# Mutating a minibinder against a cyanobacterial DUF1795 domain-containing protein

Target sequence: MRTNQRKAIRRLMVEGIVVVAGLGLWPTMPAVAYEPVAPWQLAQGSVYSSSAGRFEIAFPTPPEVTTEDDDIEGDPVEIHLFESFTTTSQYMVAYADLPPAFLSQGATSVLDQLRDSTFDDIDIDALMASEVDVQLSNYPGRRYRYSDNDGAIDMRLYLANERAYVLVAVDSNETDVDRFISSFVLR

Starting binder: MFKEYKKELLKLVSGGKPSVKGILIAMLLRRLYRLFKKLSSSSSSSSSSLRRIIRSLVSRLQRFFSHNPELQKLFQEFVQDLIREFRRRRR

Predicted starting complex, target first:
Amino acid sequence: MRTNQRKAIRRLMVEGIVVVAGLGLWPTMPAVAYEPVAPWQLAQGSVYSSSAGRFEIAFPTPPEVTTEDDDIEGDPVEIHLFESFTTTSQYMVAYADLPPAFLSQGATSVLDQLRDSTFDDIDIDALMASEVDVQLSNYPGRRYRYSDNDGAIDMRLYLANERAYVLVAVDSNETDVDRFISSFVLR
Amino acid sequence: MFKEYKKELLKLVSGGKPSVKGILIAMLLRRLYRLFKKLSSSSSSSSSSLRRIIRSLVSRLQRFFSHNPELQKLFQEFVQDLIREFRRRRR
Repeated sequence: MRTNQRKAIRRLMVEGIVVVAGLGLWPTMPAVAYEPVAPWQLAQGSVYSSSAGRFEIAFPTPPEVTTEDDDIEGDPVEIHLFESFTTTSQYMVAYADLPPAFLSQGATSVLDQLRDSTFDDIDIDALMASEVDVQLSNYPGRRYRYSDNDGAIDMRLYLANERAYVLVAVDSNETDVDRFISSFVLR
Repeated sequence: MFKEYKKELLKLVSGGKPSVKGILIAMLLRRLYRLFKKLSSSSSSSSSSLRRIIRSLVSRLQRFFSHNPELQKLFQEFVQDLIREFRRRRR
């Protein structure tokens, strides 16, 4: 309703120091201990393993790991996210154990609602139109793909019993997208 | 607020049409919004890792927009509004 008026004001308020004032601490974190990957591991690809997540996948760089609390129809859900991104790419795995009441709706209904939740803030009709039913280790899932001259996107939903998995790969190099998605293994 | 900024940024990036670049930006903007929201409700013990991730994501998005001054200005305004919105909620 008031969007047009705020656009004019915004052009007068451009500053390059926004992160400093808003977050309280400007300095970068202390050096994080990052163990170097052995050269032979780089030649064979980097496989990330999560025991709690019951999966392995080849992230191009070590992922950042976070958790988020959410809910499905009032039932609490803890989402575990593993992310690696650059200015031109994003690679993500997320998992959550779903409430029994939600699971009882059946795989099609569960996957439909996970899809709608995943894309809620992303108005991307082309990606939605690409929907295909898939399986991983006989578990039901969905695949979404889009590509153009700038690269490729592959998104996967899988429902492995009580656990939902969401995979996202976006990169200018479609081969890298395919490698990430195809490297996903349930444990 | 977030949907309006997202719509304006995507219009400048892709003209409102589907594109890989536009979808990536939309996903990163959604992630940034969720991180600010989580920061505003988080305990102090989890705040430092969230701030690090937010700074990294903001920096990468700023670099992504660096070749278009109008995009850069709009994104900086968006981040300022996020900071004001979620700082206000902490009070």

All structures and outcomes here came from computational prediction, not from experiments.

## S46K, R51S, K73R, Q80E

Binder Gln80 grazed target Val18, while Ser46, Arg51 and Lys73 had no steady partners. Applied to the starting design, the first parent, these mutations were predicted to be binding-neutral and were not kept. Lys46 formed a salt bridge with target Asp69, but binder Arg30 stopped packing against target Asp121, perhaps offsetting it.

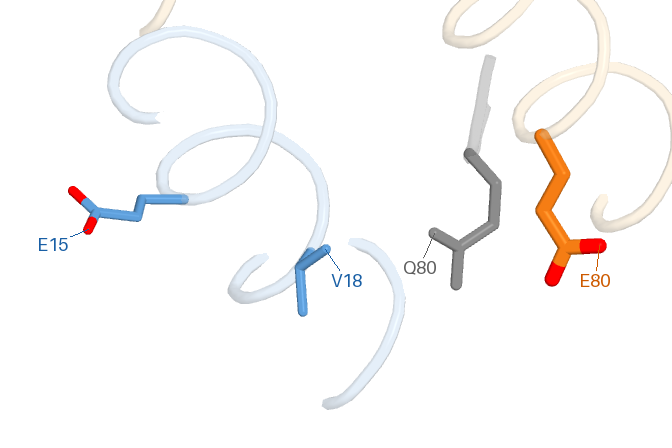
Q80E with target Glu15 and Val18, showing the old side chain in gray, the new one in orange and target residues in blue. Here and below, any dashes link polar atoms that lie close in one sampled model; the description keeps to bonds found in a majority of the models.

## M27S, I83T

Binder Met27 packed against target Ile122 and Met155, and binder Ile83 against target Gly22. By prediction, this variant may well bind less tightly than the parent, so it was dropped. Ser27 only brushed target residues 15–18, Thr83 lost contact, and binder Arg30 lost its hydrogen bonds to target Ser117 and Thr118. Small polar side chains probably could not replace the hydrophobic packing.

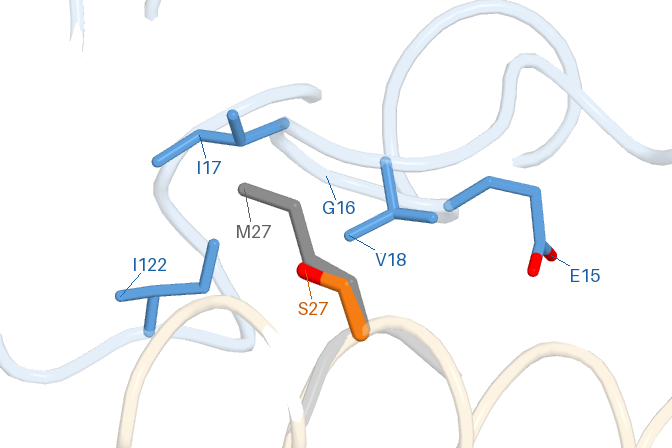
M27S with target Glu15 to Val18 and Ile122, the old binder overlaid on the new pose.

## R30K, L35Q, K38V, S43P

Binder Arg30 hydrogen-bonded to the backbone of target Ser117 and Thr118 and paired with Asp121. Binder Lys38 bonded to the target Thr67 backbone, while Leu35 and Ser43 had no steady contact. The variant showed a predicted gain in affinity and became the parent.

Lys30 kept the backbone bonds without the salt bridge, Val38 grazed target Asp69, and Pro43 stayed clear. Gln35 packed against target Glu68 and hydrogen-bonded to it, and binder Arg60 gained a bond to target Gln90. An amide plausibly suited that acidic strand better than leucine, though no mutation was tested alone.

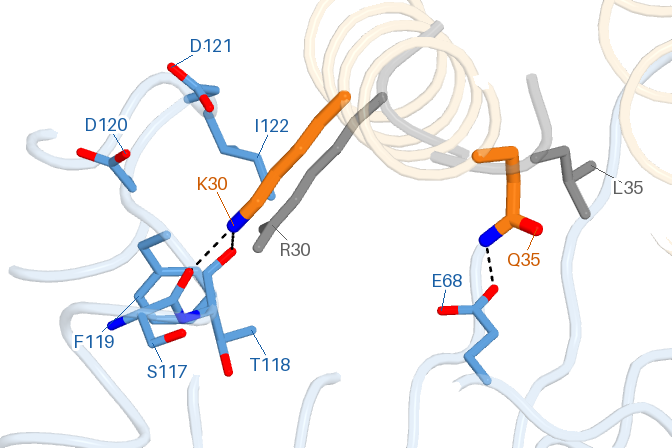
R30K and L35Q with target Glu68 and Ser117 to Ile122.

## P18K, R31F, R51S, R63Y

Binder Pro18 lay against target Ala126 and Tyr146, Arg31 formed salt bridges with target Glu68 and Glu83, and Arg63 rested on target Thr87. Binder Ser51 replaced a non-contacting arginine. Modelling suggested that the combination hindered recognition, and it was discarded.

The binder docked differently, with Lys18 barely reaching the target and Tyr63 out of contact. Phe31 lay against target Glu64, Glu83 and Phe85. Exchanging a positive charge for an aromatic ring among carboxylates was one likely cost.

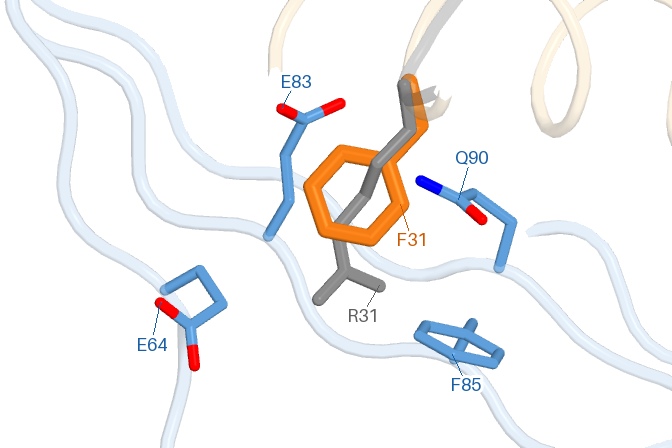
R31F with target Glu64, Glu83, Phe85 and Gln90, the old binder overlaid on the new pose.

## S46K, I53N

Binder Ser46 had no steady partner, and Ile53 packed against target Thr66. The pair was computed to be binding-neutral, so the parent stayed. Lys46 again paired with target Asp69 and Asn53 bonded to the target Thr67 backbone, but binder Gln35 lost its hydrogen bond to target Glu68. The gains and losses may have cancelled.

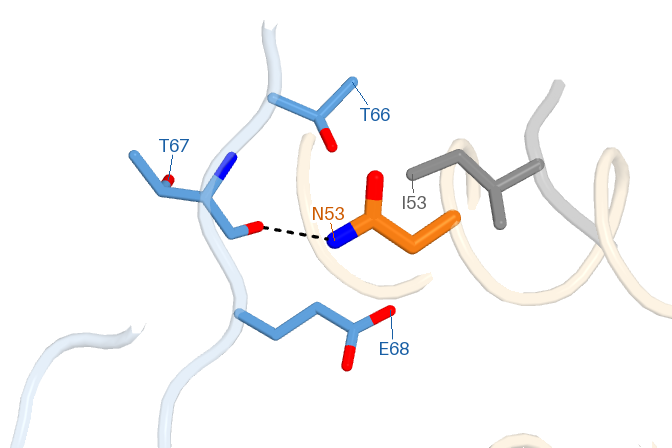
I53N with target Thr66, Thr67 and Glu68.

## S46K, S49K, R63A

Of these binder residues, only Arg63 had a steady contact, with target Thr87. The variant was expected to bind about as tightly as the parent and was not kept. Lys49 reached target Thr66, Lys46 found no partner, and binder Arg31 lost its bridge to target Glu68. Ala63 hardly touched target Thr87, suggesting that the long arginine was dispensable.

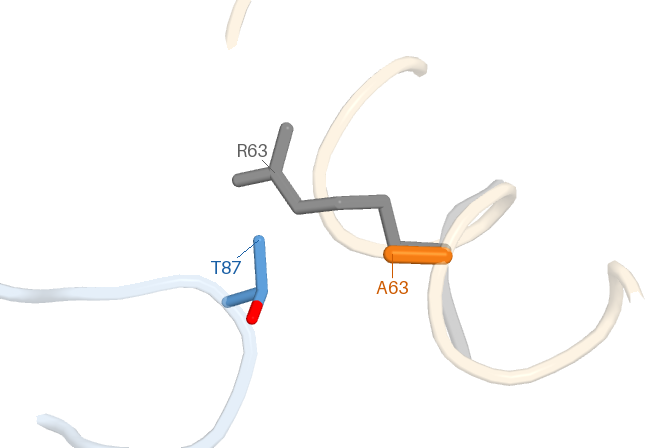
R63A with target Thr87.

## V20P, F64M

Binder Val20 sat against target Tyr146 to Asp148 and Gly151 to Ile153, with a backbone hydrogen bond to Asp148. Binder Phe64 only skimmed target Thr87. The predicted result was a gain in affinity, and both mutations were carried forward.

Pro20, having no backbone NH, lost the hydrogen bond but kept most of the packing, and Met64 settled onto target Thr87. Binder Lys3 also gained a salt bridge with target Asp121, and binder Lys30 a bond to the target Asp120 backbone. Proline may have steadied the start of the second helix, or flexible methionine may have fitted better than a ring.

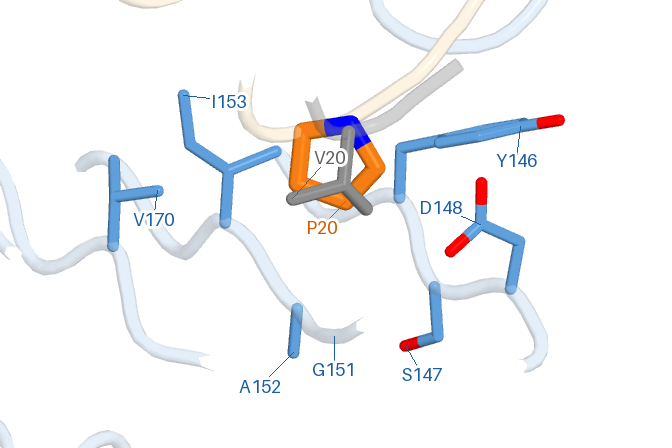
V20P with target Tyr146 to Asp148, Gly151 to Ile153 and Val170.

## L24W, Q35K, R60Q, R63F

Binder Leu24 packed against target Gln90 and Val170, and Gln35 bonded to target Glu68. Binder Arg60 engaged target Glu83, Phe85 and Gln90, while Arg63 grazed target Phe85 and Thr87. The model suggested poorer recognition, and the parent was retained.

Trp24 added target Val168, Lys35 paired with target Glu68, and Phe63 covered target residues 85–87. However, Gln60 kept only target Phe85, and binder Lys3 and Arg34 lost their salt bridges to target Asp121 and Asp70, respectively. The extra packing apparently did not repay the lost charge pairing.

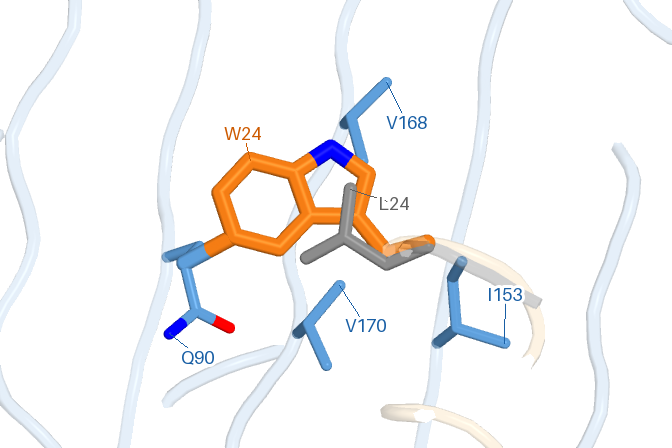
L24W with target Gln90, Ile153, Val168 and Val170, the old binder overlaid on the new pose.

## K21L, S41K, S46K

None of these binder residues touched the target steadily. Applied to the parent, the mutations were predicted to favor binding, and all were kept. Leu21 packed against target Thr88, while neither new lysine found a partner. That packing was the most direct explanation, although added positive charge may also have suited the acidic surface.

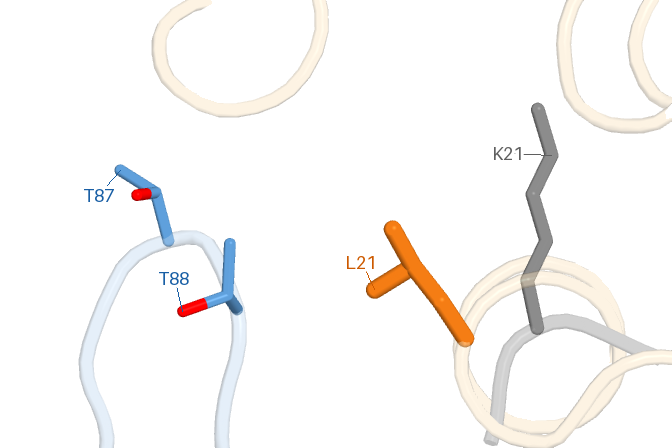
K21L with target Thr87 and Thr88.

## K7R, S49K

Binder Lys7 and Ser49 both lacked steady contacts. The variant's computed affinity roughly matched the parent's, and it was set aside. Arg7 remained unengaged, and Lys49 hydrogen-bonded to target Thr67, a bond that may have been too exposed to water to add much.

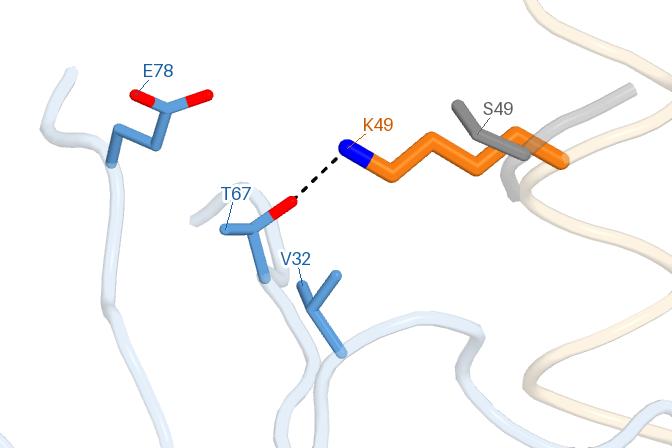
S49K with target Val32, Thr67 and Glu78.

## K7R, M27Y, R63A

Binder Met27 nestled against target Ile122, Met155 and Val168, Arg63 grazed target Phe85 and Thr87, and Lys7 had no steady partner. The variant showed a predicted loss in affinity and was dropped.

Tyr27 touched target Met92 and Ile122 but lost Met155 and Val168, and binder Leu21 left target Thr88. Since K7R and R63A had each appeared in neutral variants, the likeliest cause was a rigid ring fitting this hydrophobic patch poorly.

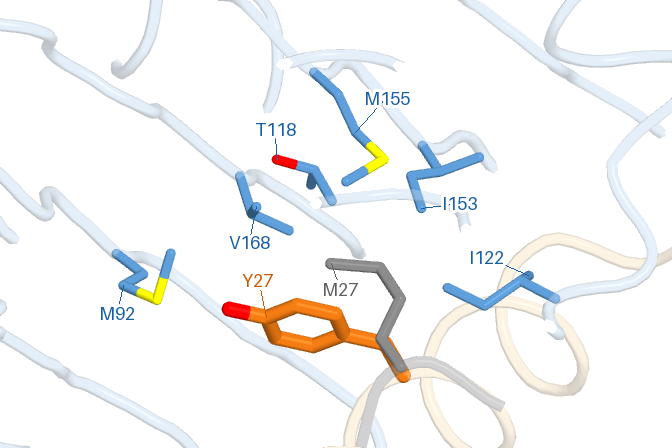
M27Y with target Met92, Thr118, Ile122, Ile153, Met155 and Val168.

## K7R, D81E

Neither binder Lys7 nor binder Asp81 had a steady target contact. Modelling indicated little effect on recognition, so the parent stood. Both replacements preserved the charge and stayed unengaged, which probably left little to change.

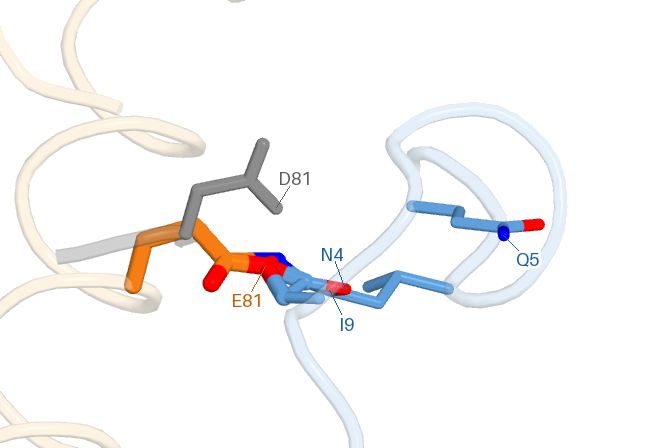
D81E with target Asn4, Gln5 and Ile9.

## Q35R, F36Y, V38N, Q76E

Binder Gln35 bonded to target Glu68 and the Asp69 backbone, and Val38 packed against target Asp69. Binder Phe36 and Gln76 had no steady partners. The set was predicted to be binding-neutral and was not adopted.

Arg35 formed salt bridges with target Glu68 and Asp70, but Asn38 made only glancing contact, and binder Lys30 lost its bond to target Thr118. One set of polar contacts seemed simply to replace another.

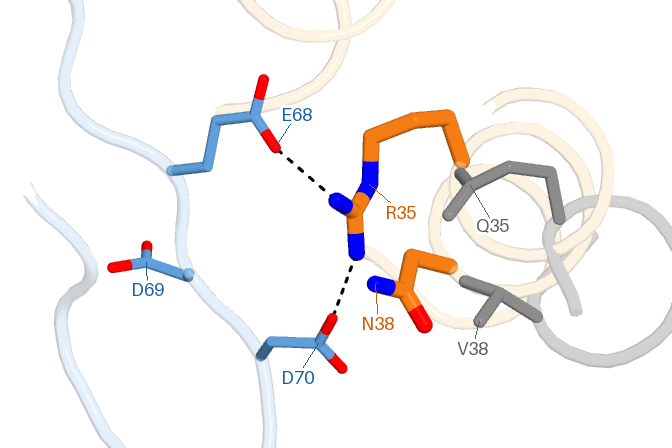
Q35R and V38N with target Glu68, Asp69 and Asp70.

## L9I, S48R, M64F

Binder Met64 packed against target Thr87, while Leu9 and Ser48 made no steady contact. This variant was expected to bind less tightly than the parent and was discarded. Phe64 touched both target Thr87 and Thr88, and the other two stayed clear, so lost contacts did not explain the result. It fitted a preference for methionine at binder position 64 without isolating it.

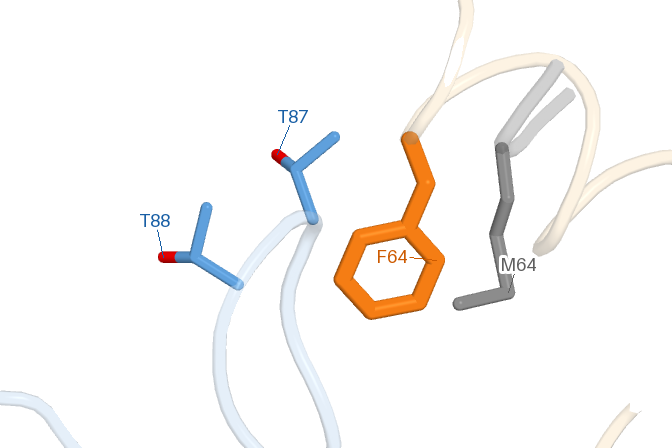
M64F with target Thr87 and Thr88.

## F36L, L39N, I54S

None of these hydrophobic binder residues contacted the target steadily. The computed outcome was a loss in affinity, and the parent stayed. The replacements made no contacts either, yet binder Lys3 lost target Asp121, Lys30 lost target Ile122, and Ile53 lost target Glu68. Smaller or more polar side chains may have loosened the packing between the binder's own helices.

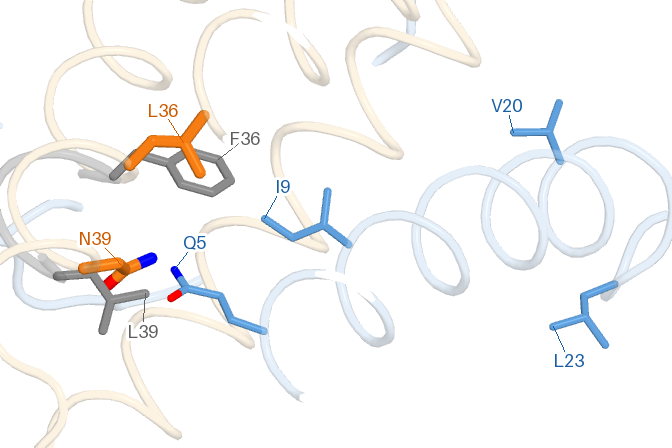
L39N and F36L with target Gln5, Ile9, Val20 and Leu23.

## M27Y, S48L, V58M, Q62I

Binder Met27 packed against target Ile122, Met155 and Val168, whereas Ser48, Val58 and Gln62 had no steady partners. The model suggested that recognition was severely hindered, and the variant was dropped.

Tyr27 again lost target Met155 and Val168, and binder Leu21 again left target Thr88. Met58 packed against target Val19, and Ile62 brushed target Val20. The repeated pattern pointed to tyrosine, though the larger loss suggested that the other mutations contributed.

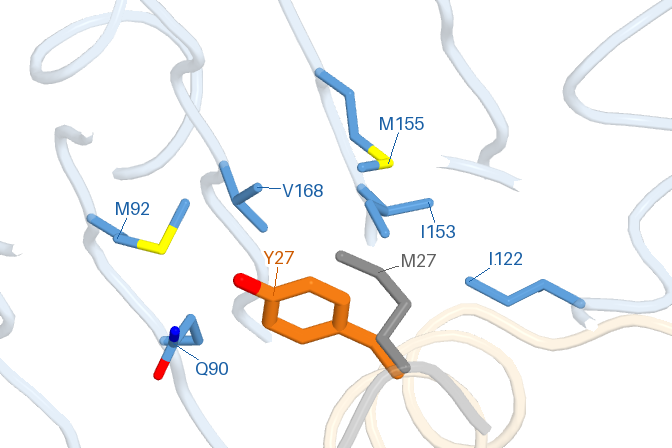
M27Y with target Gln90, Met92, Ile122, Ile153, Met155 and Val168.

## R31P, R34I, V58A, Q76Y

Binder Arg31 paired with target Glu68 and Glu83, and Arg34 with target Glu68 and Asp70. Binder Val58 and Gln76 had no steady contacts. These mutations were predicted to disfavor binding strongly and were not kept. No reliable docking emerged, so new contacts could not be assigned. Removing both arginines while putting proline in the middle of the main binding helix probably cost charge pairing and shape together.

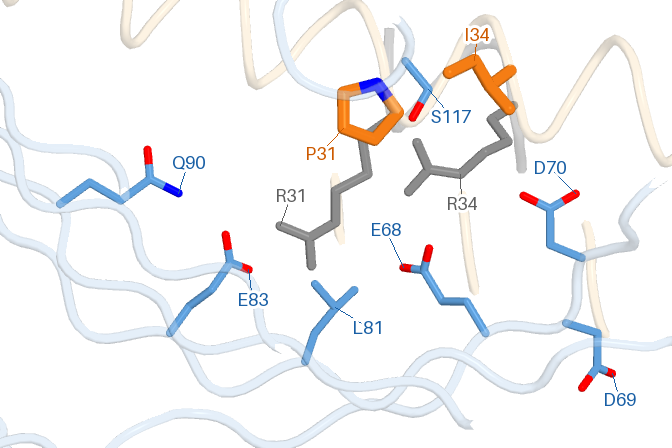
R34I and R31P with target Glu68 to Asp70, Leu81, Glu83, Gln90 and Ser117.

## What the predictions favor

The best design carried V20P, K21L, R30K, L35Q, K38V, S41K, S43P, S46K and F64M. It was predicted to bind far better than the start, with a confidently modelled interface.

Final binder: MFKEYKKELLKLVSGGKPSPLGILIAMLLKRLYRQFKVLSKSPSSKSSSLRRIIRSLVSRLQRMFSHNPELQKLFQEFVQDLIREFRRRRR

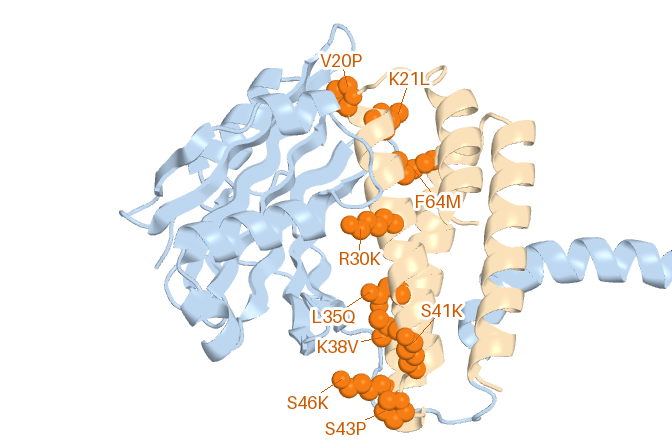
The final complex, with the target in pale blue, the binder in pale orange and mutated side chains as orange spheres.

The predictions favored a second helix that began hydrophobic. Binder Pro20 and Ile23, with Pro18 just ahead of them, covered the area around target Tyr146 and Ile153. Binder Leu21 met target Thr88, Leu24 met target Val170, and flexible Met27 fitted against target Ile122, Met155 and Val168. From the third helix, binder Met64 rested on target Thr87.

The rest called mostly for positive charges and hydrogen-bond donors. Binder Lys30 bonded to the target backbone at Ser117, Thr118 and Asp120, while binder Lys3 and Lys6 engaged target Asp121. Binder Arg31, Arg34 and Arg60 served the acidic patch of target Glu68, Asp70 and Glu83, helped by glutamine or arginine at binder position 35.

Judging from mutations made in combination, the predictions argued against serine or tyrosine at binder position 27, removing those arginines, placing proline mid-helix, and making hydrophobic positions such as binder 39 and 54 polar. Extra polar contacts at the interface edge brought little predicted benefit.